User: What is the target, and where does the binder sit?

Expert: It is a bacterial TetR-type helix-turn-helix protein, and the binder is a nanobody resting against a mostly helical surface. Nothing here is measured in a lab: structures and outcomes alike are computed.

User: Here is the target: MTEPTDQNLTKGARTAARIMDVAESLFAEQGYEGTSLRQIAAGAGIQEPGLYNHFGSKQGLYEAVLFRGLNPMAEAMTERLGAAVGLRDYTDLPAKMTDLLLEHPQMAALFHQALQGNADSVGNQLVQGWLDNLFIQGMASIEHMGGAESDKETLALNVIAMFNLVTGYFLSTRIFESLVDGDITSSDNVRRQKILLRKVIRAMLIN

And the starting nanobody, numbered sequentially along its chain: EVQLVESGGGVVQPGGSLRLSCVASRITLSRKFMAWYRQTPGNQRDWLATILSGGTTEYADSVKGRFTVSRDNAKNTVYLQMNSLRPEDTALYYCRDFLGNYWGQGTLVTVSS

A model of the two together, with the target as the first chain:
Amino acid sequence: MTEPTDQNLTKGARTAARIMDVAESLFAEQGYEGTSLRQIAAGAGIQEPGLYNHFGSKQGLYEAVLFRGLNPMAEAMTERLGAAVGLRDYTDLPAKMTDLLLEHPQMAALFHQALQGNADSVGNQLVQGWLDNLFIQGMASIEHMGGAESDKETLALNVIAMFNLVTGYFLSTRIFESLVDGDITSSDNVRRQKILLRKVIRAMLIN
Amino acid sequence: EVQLVESGGGVVQPGGSLRLSCVASRITLSRKFMAWYRQTPGNQRDWLATILSGGTTEYADSVKGRFTVSRDNAKNTVYLQMNSLRPEDTALYYCRDFLGNYWGQGTLVTVSS
Repeated sequence: MTEPTDQNLTKGARTAARIMDVAESLFAEQGYEGTSLRQIAAGAGIQEPGLYNHFGSKQGLYEAVLFRGLNPMAEAMTERLGAAVGLRDYTDLPAKMTDLLLEHPQMAALFHQALQGNADSVGNQLVQGWLDNLFIQGMASIEHMGGAESDKETLALNVIAMFNLVTGYFLSTRIFESLVDGDITSSDNVRRQKILLRKVIRAMLIN
Repeated sequence: EVQLVESGGGVVQPGGSLRLSCVASRITLSRKFMAWYRQTPGNQRDWLATILSGGTTEYADSVKGRFTVSRDNAKNTVYLQMNSLRPEDTALYYCRDFLGNYWGQGTLVTVSS
């Protein structure tokens, strides 16, 4: 008979994770406004009052879903800040973000929904903060190289373009299947995508 | 300019407790996701805990159950309560605006007998 530990949290903690999984899918498919707590509770196999025991509001649940998707990316970016990093580490970020999004591919839709929302919304500010951080790291990488420089406007457009290439890949499953009758997220296609991302970002930074 | 100042570090014996503080200027913490990290020499910074804008908290497995993040909006301050401290918790501790570029200076915690 195994004894529960603090690390082996209650059935309530597992239920919270299931609620977030359902919410992530529904938010991605129907958007924030088109998703109700009733739908999420039904998908998670609980009653709506049970959902409130885990999350205080639809907004709170949405924030938790965004945090779960964004935190691994924040950690990957923090690895660059906490060490002396060169151009290679910065140009590998899109490939690392592709791997992180493979674990939660529906987050790409949520990032785009957040970016299109009100500027004051938590989602918009989080995604903007992420892109701001990538912009600042890009400026530092160019300065470290001492080489070809682009103006701030060009770097901003490049960061936006790389964001769209990384996330757009996960939004393109149906189009890819239509074009070549294949799975865009197969290991071979992930490899092809990473090669493309590295070529593009190197061209943007090195010239 | 935004500044984050950590304090409350010190030397403590194994099993002891410390409470870290992170005070902000020129940014209102009450509507931010605020995170705590730590760094040991020669290693990258490890995420520990985040408090979301609505008050929900998230923890790394390594500290879950021992550390508690909280916020005092009146003081524009975020706290990290650290209990049952172990020698491996020895590190420089930082607070951060989640995904932002604002870090504190760090406060040193040493756990030794």

The first trial pairs K32Q in the binder's CDR1 with T50Y in CDR2. K32 has no stable contact, while T50 touches target F67. Is the pair predicted to be tolerated without loss of affinity?

Expert: No, predicted affinity falls sharply, and no reliable pose emerges. Tyrosine may be too bulky beside F67, but the two effects cannot be separated.

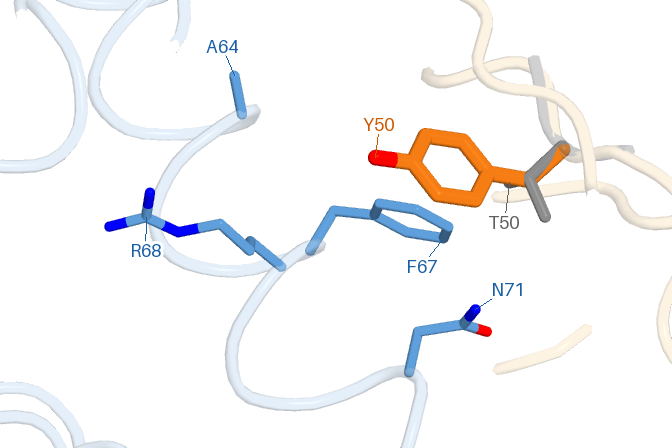
T50Y laid onto the earlier pose near target A64, F67, R68 and N71, with the old side chain gray, the new orange and the target blue. Dashes in these pictures mark polar contacts in a single prediction; only those that persist from model to model count as bonds in the text.

User: In CDR3, binder F98 touches target F67, L70, N71, A74 and L126. Binder L99 touches L70, A74, L126 and W130, and its backbone bonds to N133. Do F98I and L99V reduce predicted affinity?

Expert: Yes, greatly, leaving no dependable pose. These smaller, beta-branched side chains probably cannot fill the hydrophobic patch.

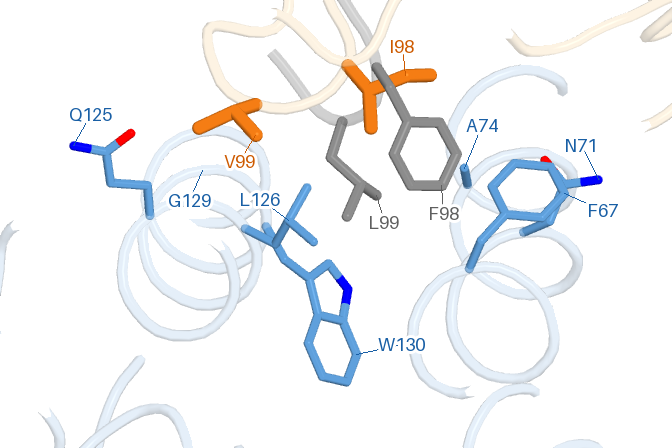
F98I and L99V laid onto the earlier pose near target F67, A74, L126 and W130.

User: Binder G54, in CDR2, makes a backbone hydrogen bond to target E63. Would you expect G54S to help engagement?

Expert: Yes, it should help. Serine keeps that bond and adds another through its hydroxyl, probably securing the loop on the carboxylate. G54S enters the working design.

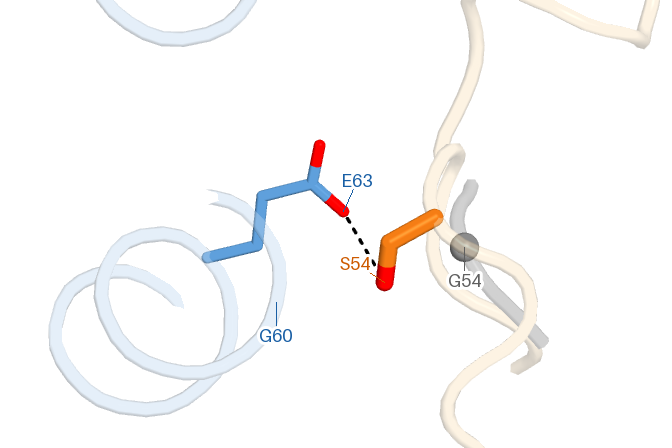
G54S beside target G60 and E63.

User: Binder F33, in CDR1, touches target E63, F67, V122 and L126, and E58, in CDR2, touches F67. Are F33V and E58M tolerated?

Expert: Yes, predicted affinity even improves, and both are kept. V33 only grazes E63 and L126, while M58 lies against A64, F67 and R68. Binder L99 gains G129, though F98 loses L70 and N71, and R31 loses a bond to target D120. Methionine may suit the surface around F67 better than a charged glutamate, but neither replacement is tested alone.

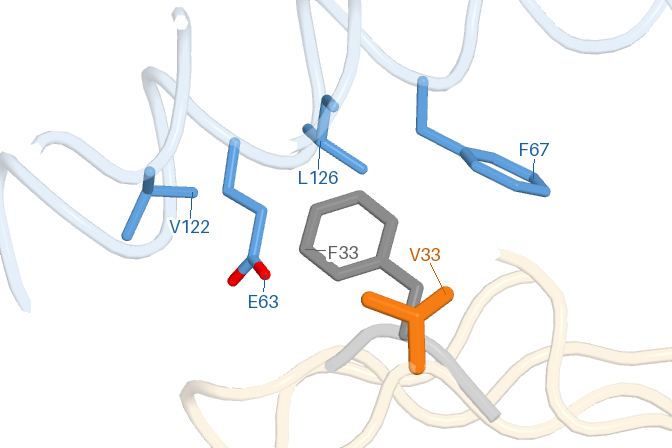
F33V among target E63, F67, V122 and L126.

User: Binder S53, in CDR2, now bonds to target E63 through backbone and side chain, and L99 touches L126 and G129. Do S53R and L99F weaken predicted binding?

Expert: Yes, severely, and the model finds no convincing pose. Both add bulk, so either could crowd the interface.

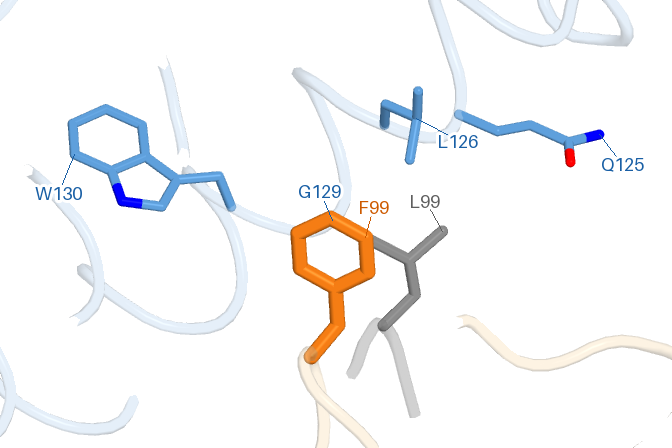
L99F near target Q125, L126, G129 and W130.

User: Binder L52, in CDR2, rests on target E63, A64 and F67. Should L52K help?

Expert: No, it should hinder engagement badly, and no trustworthy pose remains. Even with E63 nearby, a charge is probably unwelcome against A64 and F67.

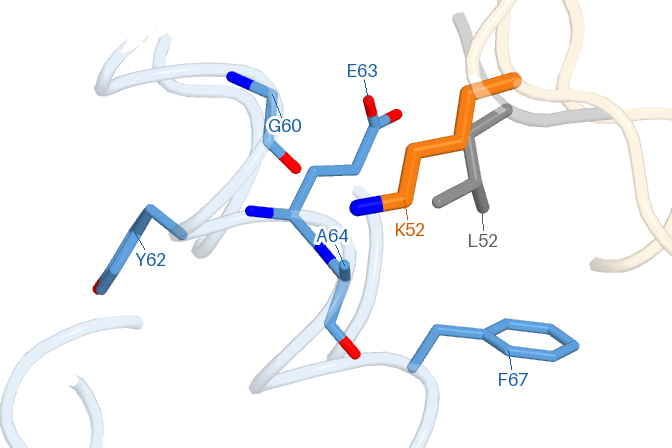
L52K laid onto the earlier pose near target E63, A64 and F67.

User: Returning to binder S53 on target E63, and L99 on L126 and G129, are S53A and L99P tolerated?

Expert: No, affinity is predicted to drop. A53 touches V122 but keeps only the backbone bond to E63. P99 adds W130 and a backbone bond to N133, while binder W47 loses N71 and M58 loses R68. The missing hydroxyl may matter, though proline could also strain CDR3.

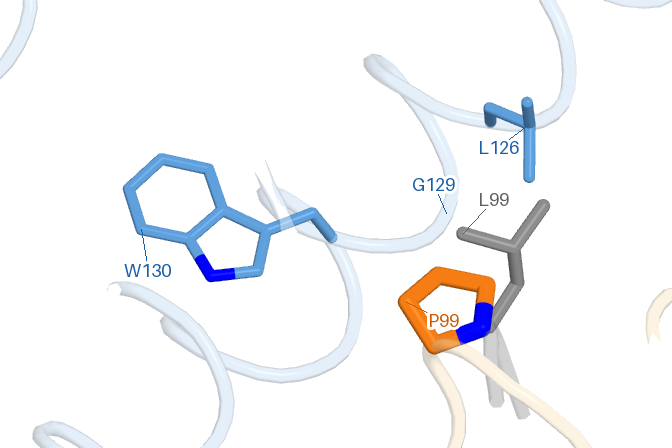
L99P near target L126, G129 and W130, with the old binder laid onto the new pose.

User: Does S53R alone, replacing that serine bonded to target E63, reduce predicted affinity?

Expert: Yes, it does. Arginine merely brushes E63 and Q125, forming no salt bridge, and binder L99 loses L126. Losing both hydrogen bonds is the likely cause. The drop is smaller than with L99F included, suggesting that phenylalanine does additional harm.

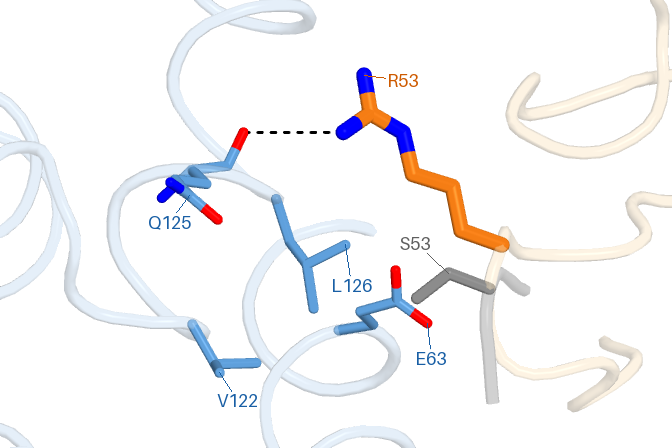
S53R near target E63, V122, Q125 and L126.

User: Binder V33 only skims target E63 and L126. Would you expect V33R to help?

Expert: No, it should hinder engagement considerably. R33 reaches L126 and binder F98 regains N71, so the contacts do not explain the loss. Placing a charge against hydrophobic surface may be costly.

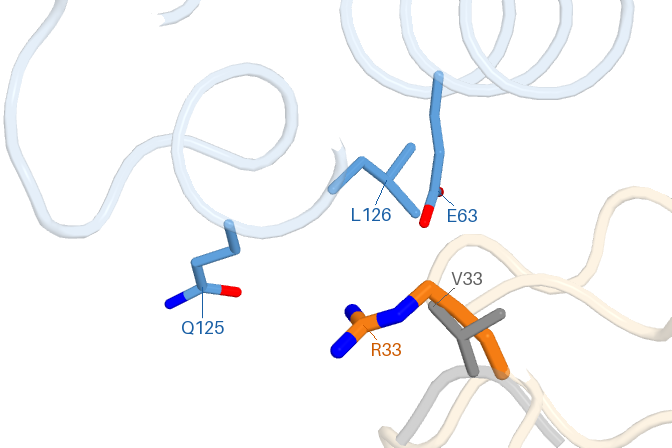
V33R near target E63, Q125 and L126.

User: Binder N101, in CDR3, has slight contact with target N133. Is N101K tolerated?

Expert: Yes, with predicted affinity about unchanged. Lysine finds no lasting partner, suggesting a peripheral position, although binder F98 picks up N71. The working design keeps N101.

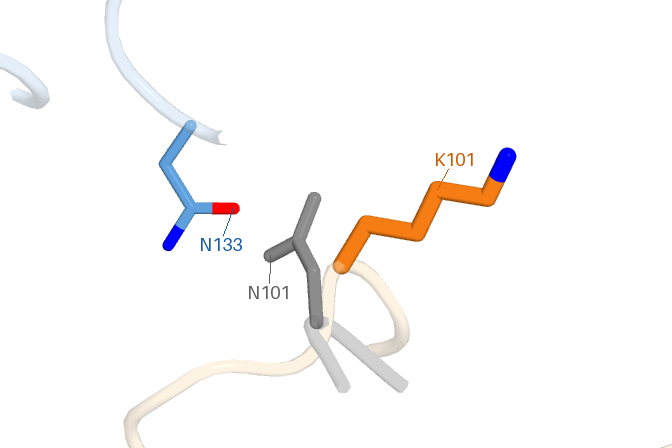
N101K near target N133.

User: Binder F98 currently touches target F67 and A74, with a backbone bond to N133. Does F98W reduce predicted affinity?

Expert: No, it raises it. Tryptophan keeps those contacts, extends to L70, N71 and L126, and hydrogen-bonds to N71. Its larger ring probably fills the patch better while offering an NH to the polar rim. F98W joins the working design.

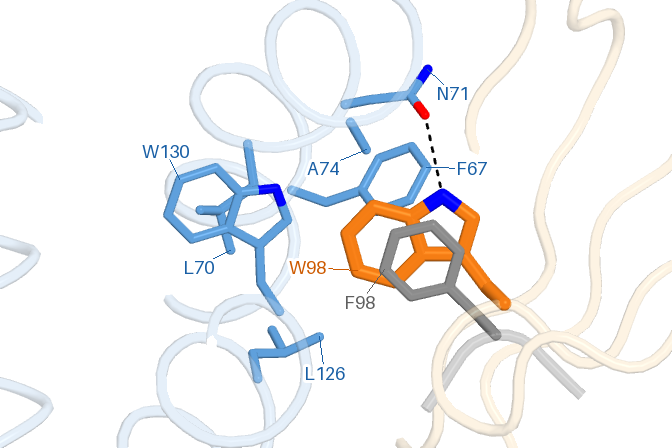
F98W among target F67, L70, N71, A74, L126 and W130.

User: Should L52I help, given that the binder's leucine touches target E63, A64 and F67?

Expert: No, engagement is expected to suffer greatly. Isoleucine keeps E63 and A64 but loses F67, and binder S54 loses its backbone bond to E63. Shape seems to matter as well as hydrophobicity: branching nearer the backbone may disturb the loop.

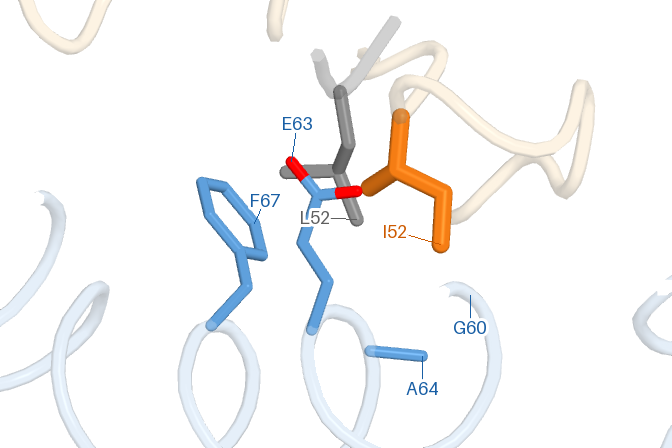
L52I beside target G60, E63, A64 and F67.

User: Binder W98 spans target F67, L70, N71, A74 and L126, and L99 touches L126 and G129. Both bond to N133 through the backbone. Are W98R and L99M tolerated?

Expert: No, much predicted affinity is lost. The pose shifts, with R98 bonding to N71 and forming a salt bridge with E75, but leaving L70 and L126. M99 spreads over the hydrophobic patch, while binder W47 loses F67 and N71, and T56 loses F55. The new contacts apparently cannot make up for the lost ring and displaced pose, though neither replacement is isolated.

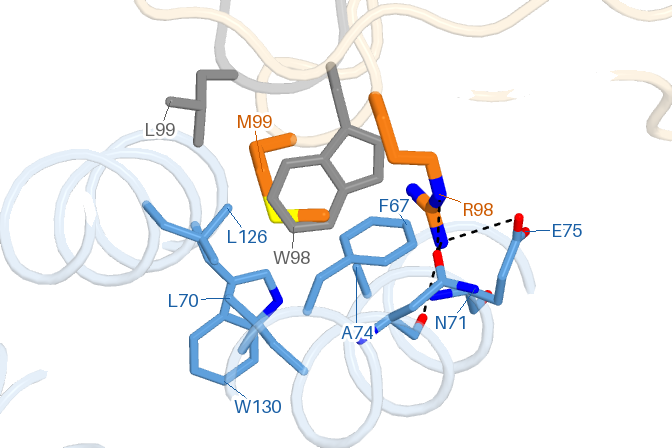
W98R and L99M near target F67, L70, N71, A74, E75, L126 and W130.

User: Does N101Y, replacing the binder asparagine that grazes target N133, lower predicted affinity?

Expert: No, it leaves it much as is. Tyrosine reaches I136, but this outlying contact seems to add little, and it is not kept.

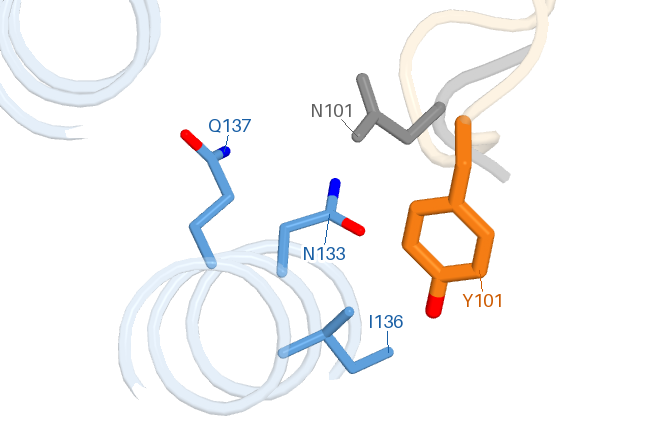
N101Y near target N133, I136 and Q137.

User: Binder T50 touches target F67, and S53 bonds twice to E63. Would you expect T50V with S53T to help?

Expert: No, modelled engagement seems unaffected. V50 still meets F67, and T53 keeps both bonds while also leaning on E63. Preserving size at 50 and the hydroxyl at 53 probably explains this. The working design stays as it is.

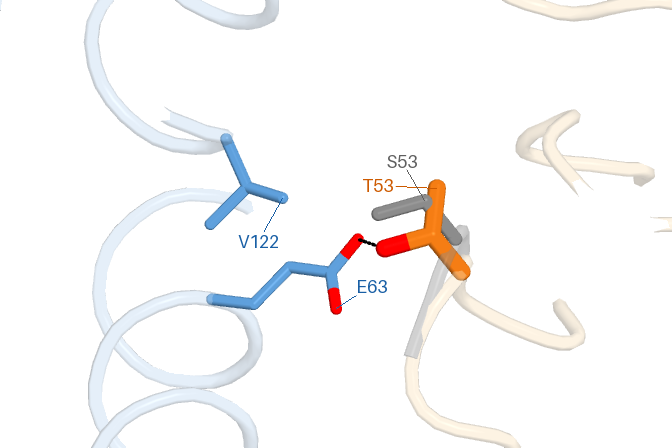
S53T beside target E63 and V122.

User: Binder S54 bonds to target E63 through backbone and side chain. Is S54K tolerated?

Expert: No, predicted affinity declines. Lysine keeps the backbone bond and touches V122, but makes no salt bridge. Like glycine, it lacks the hydroxyl that seems to help here.

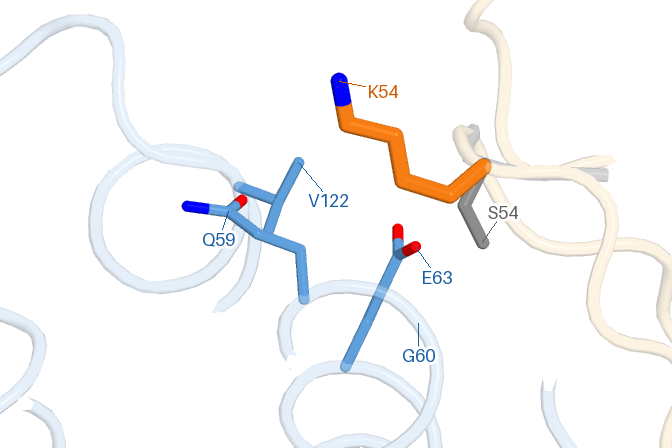
S54K near target Q59, G60, E63 and V122.

User: Which design is best overall?

Expert: The one carrying F33V, G54S, E58M and F98W, which has a confidently modelled interface and is predicted to bind far better than the start: EVQLVESGGGVVQPGGSLRLSCVASRITLSRKVMAWYRQTPGNQRDWLATILSSGTTMYADSVKGRFTVSRDNAKNTVYLQMNSLRPEDTALYYCRDWLGNYWGQGTLVTVSS

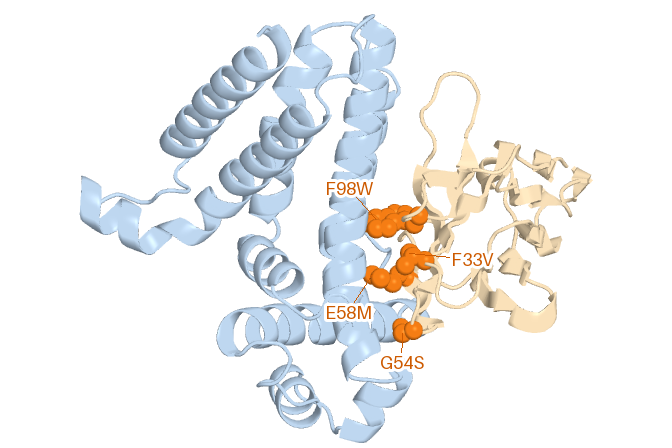
The final complex, target pale blue and binder pale orange, with side chains that differ from the start as orange spheres.

User: What does this target want from a binder?

Expert: The predictions favor small hydroxyl side chains at binder 53 and 54 to hold target E63, with serine at both or threonine at 53. Around target F67, they favor leucine specifically at 52, alongside W47, threonine or valine at 50, and methionine at 58, which arrives together with valine at 33. Tryptophan at 98 covers the patch from F67 to L126 and bonds to N71. Leucine is the safest choice at 99, though it is only ever replaced in pairs, and 101 is permissive.

They disfavor positive charges at 33, 52, 53 and 54 despite the nearby E63, isoleucine at 52 and, less certainly, giving up the aromatic ring at 98 or adding one at 50 or 99.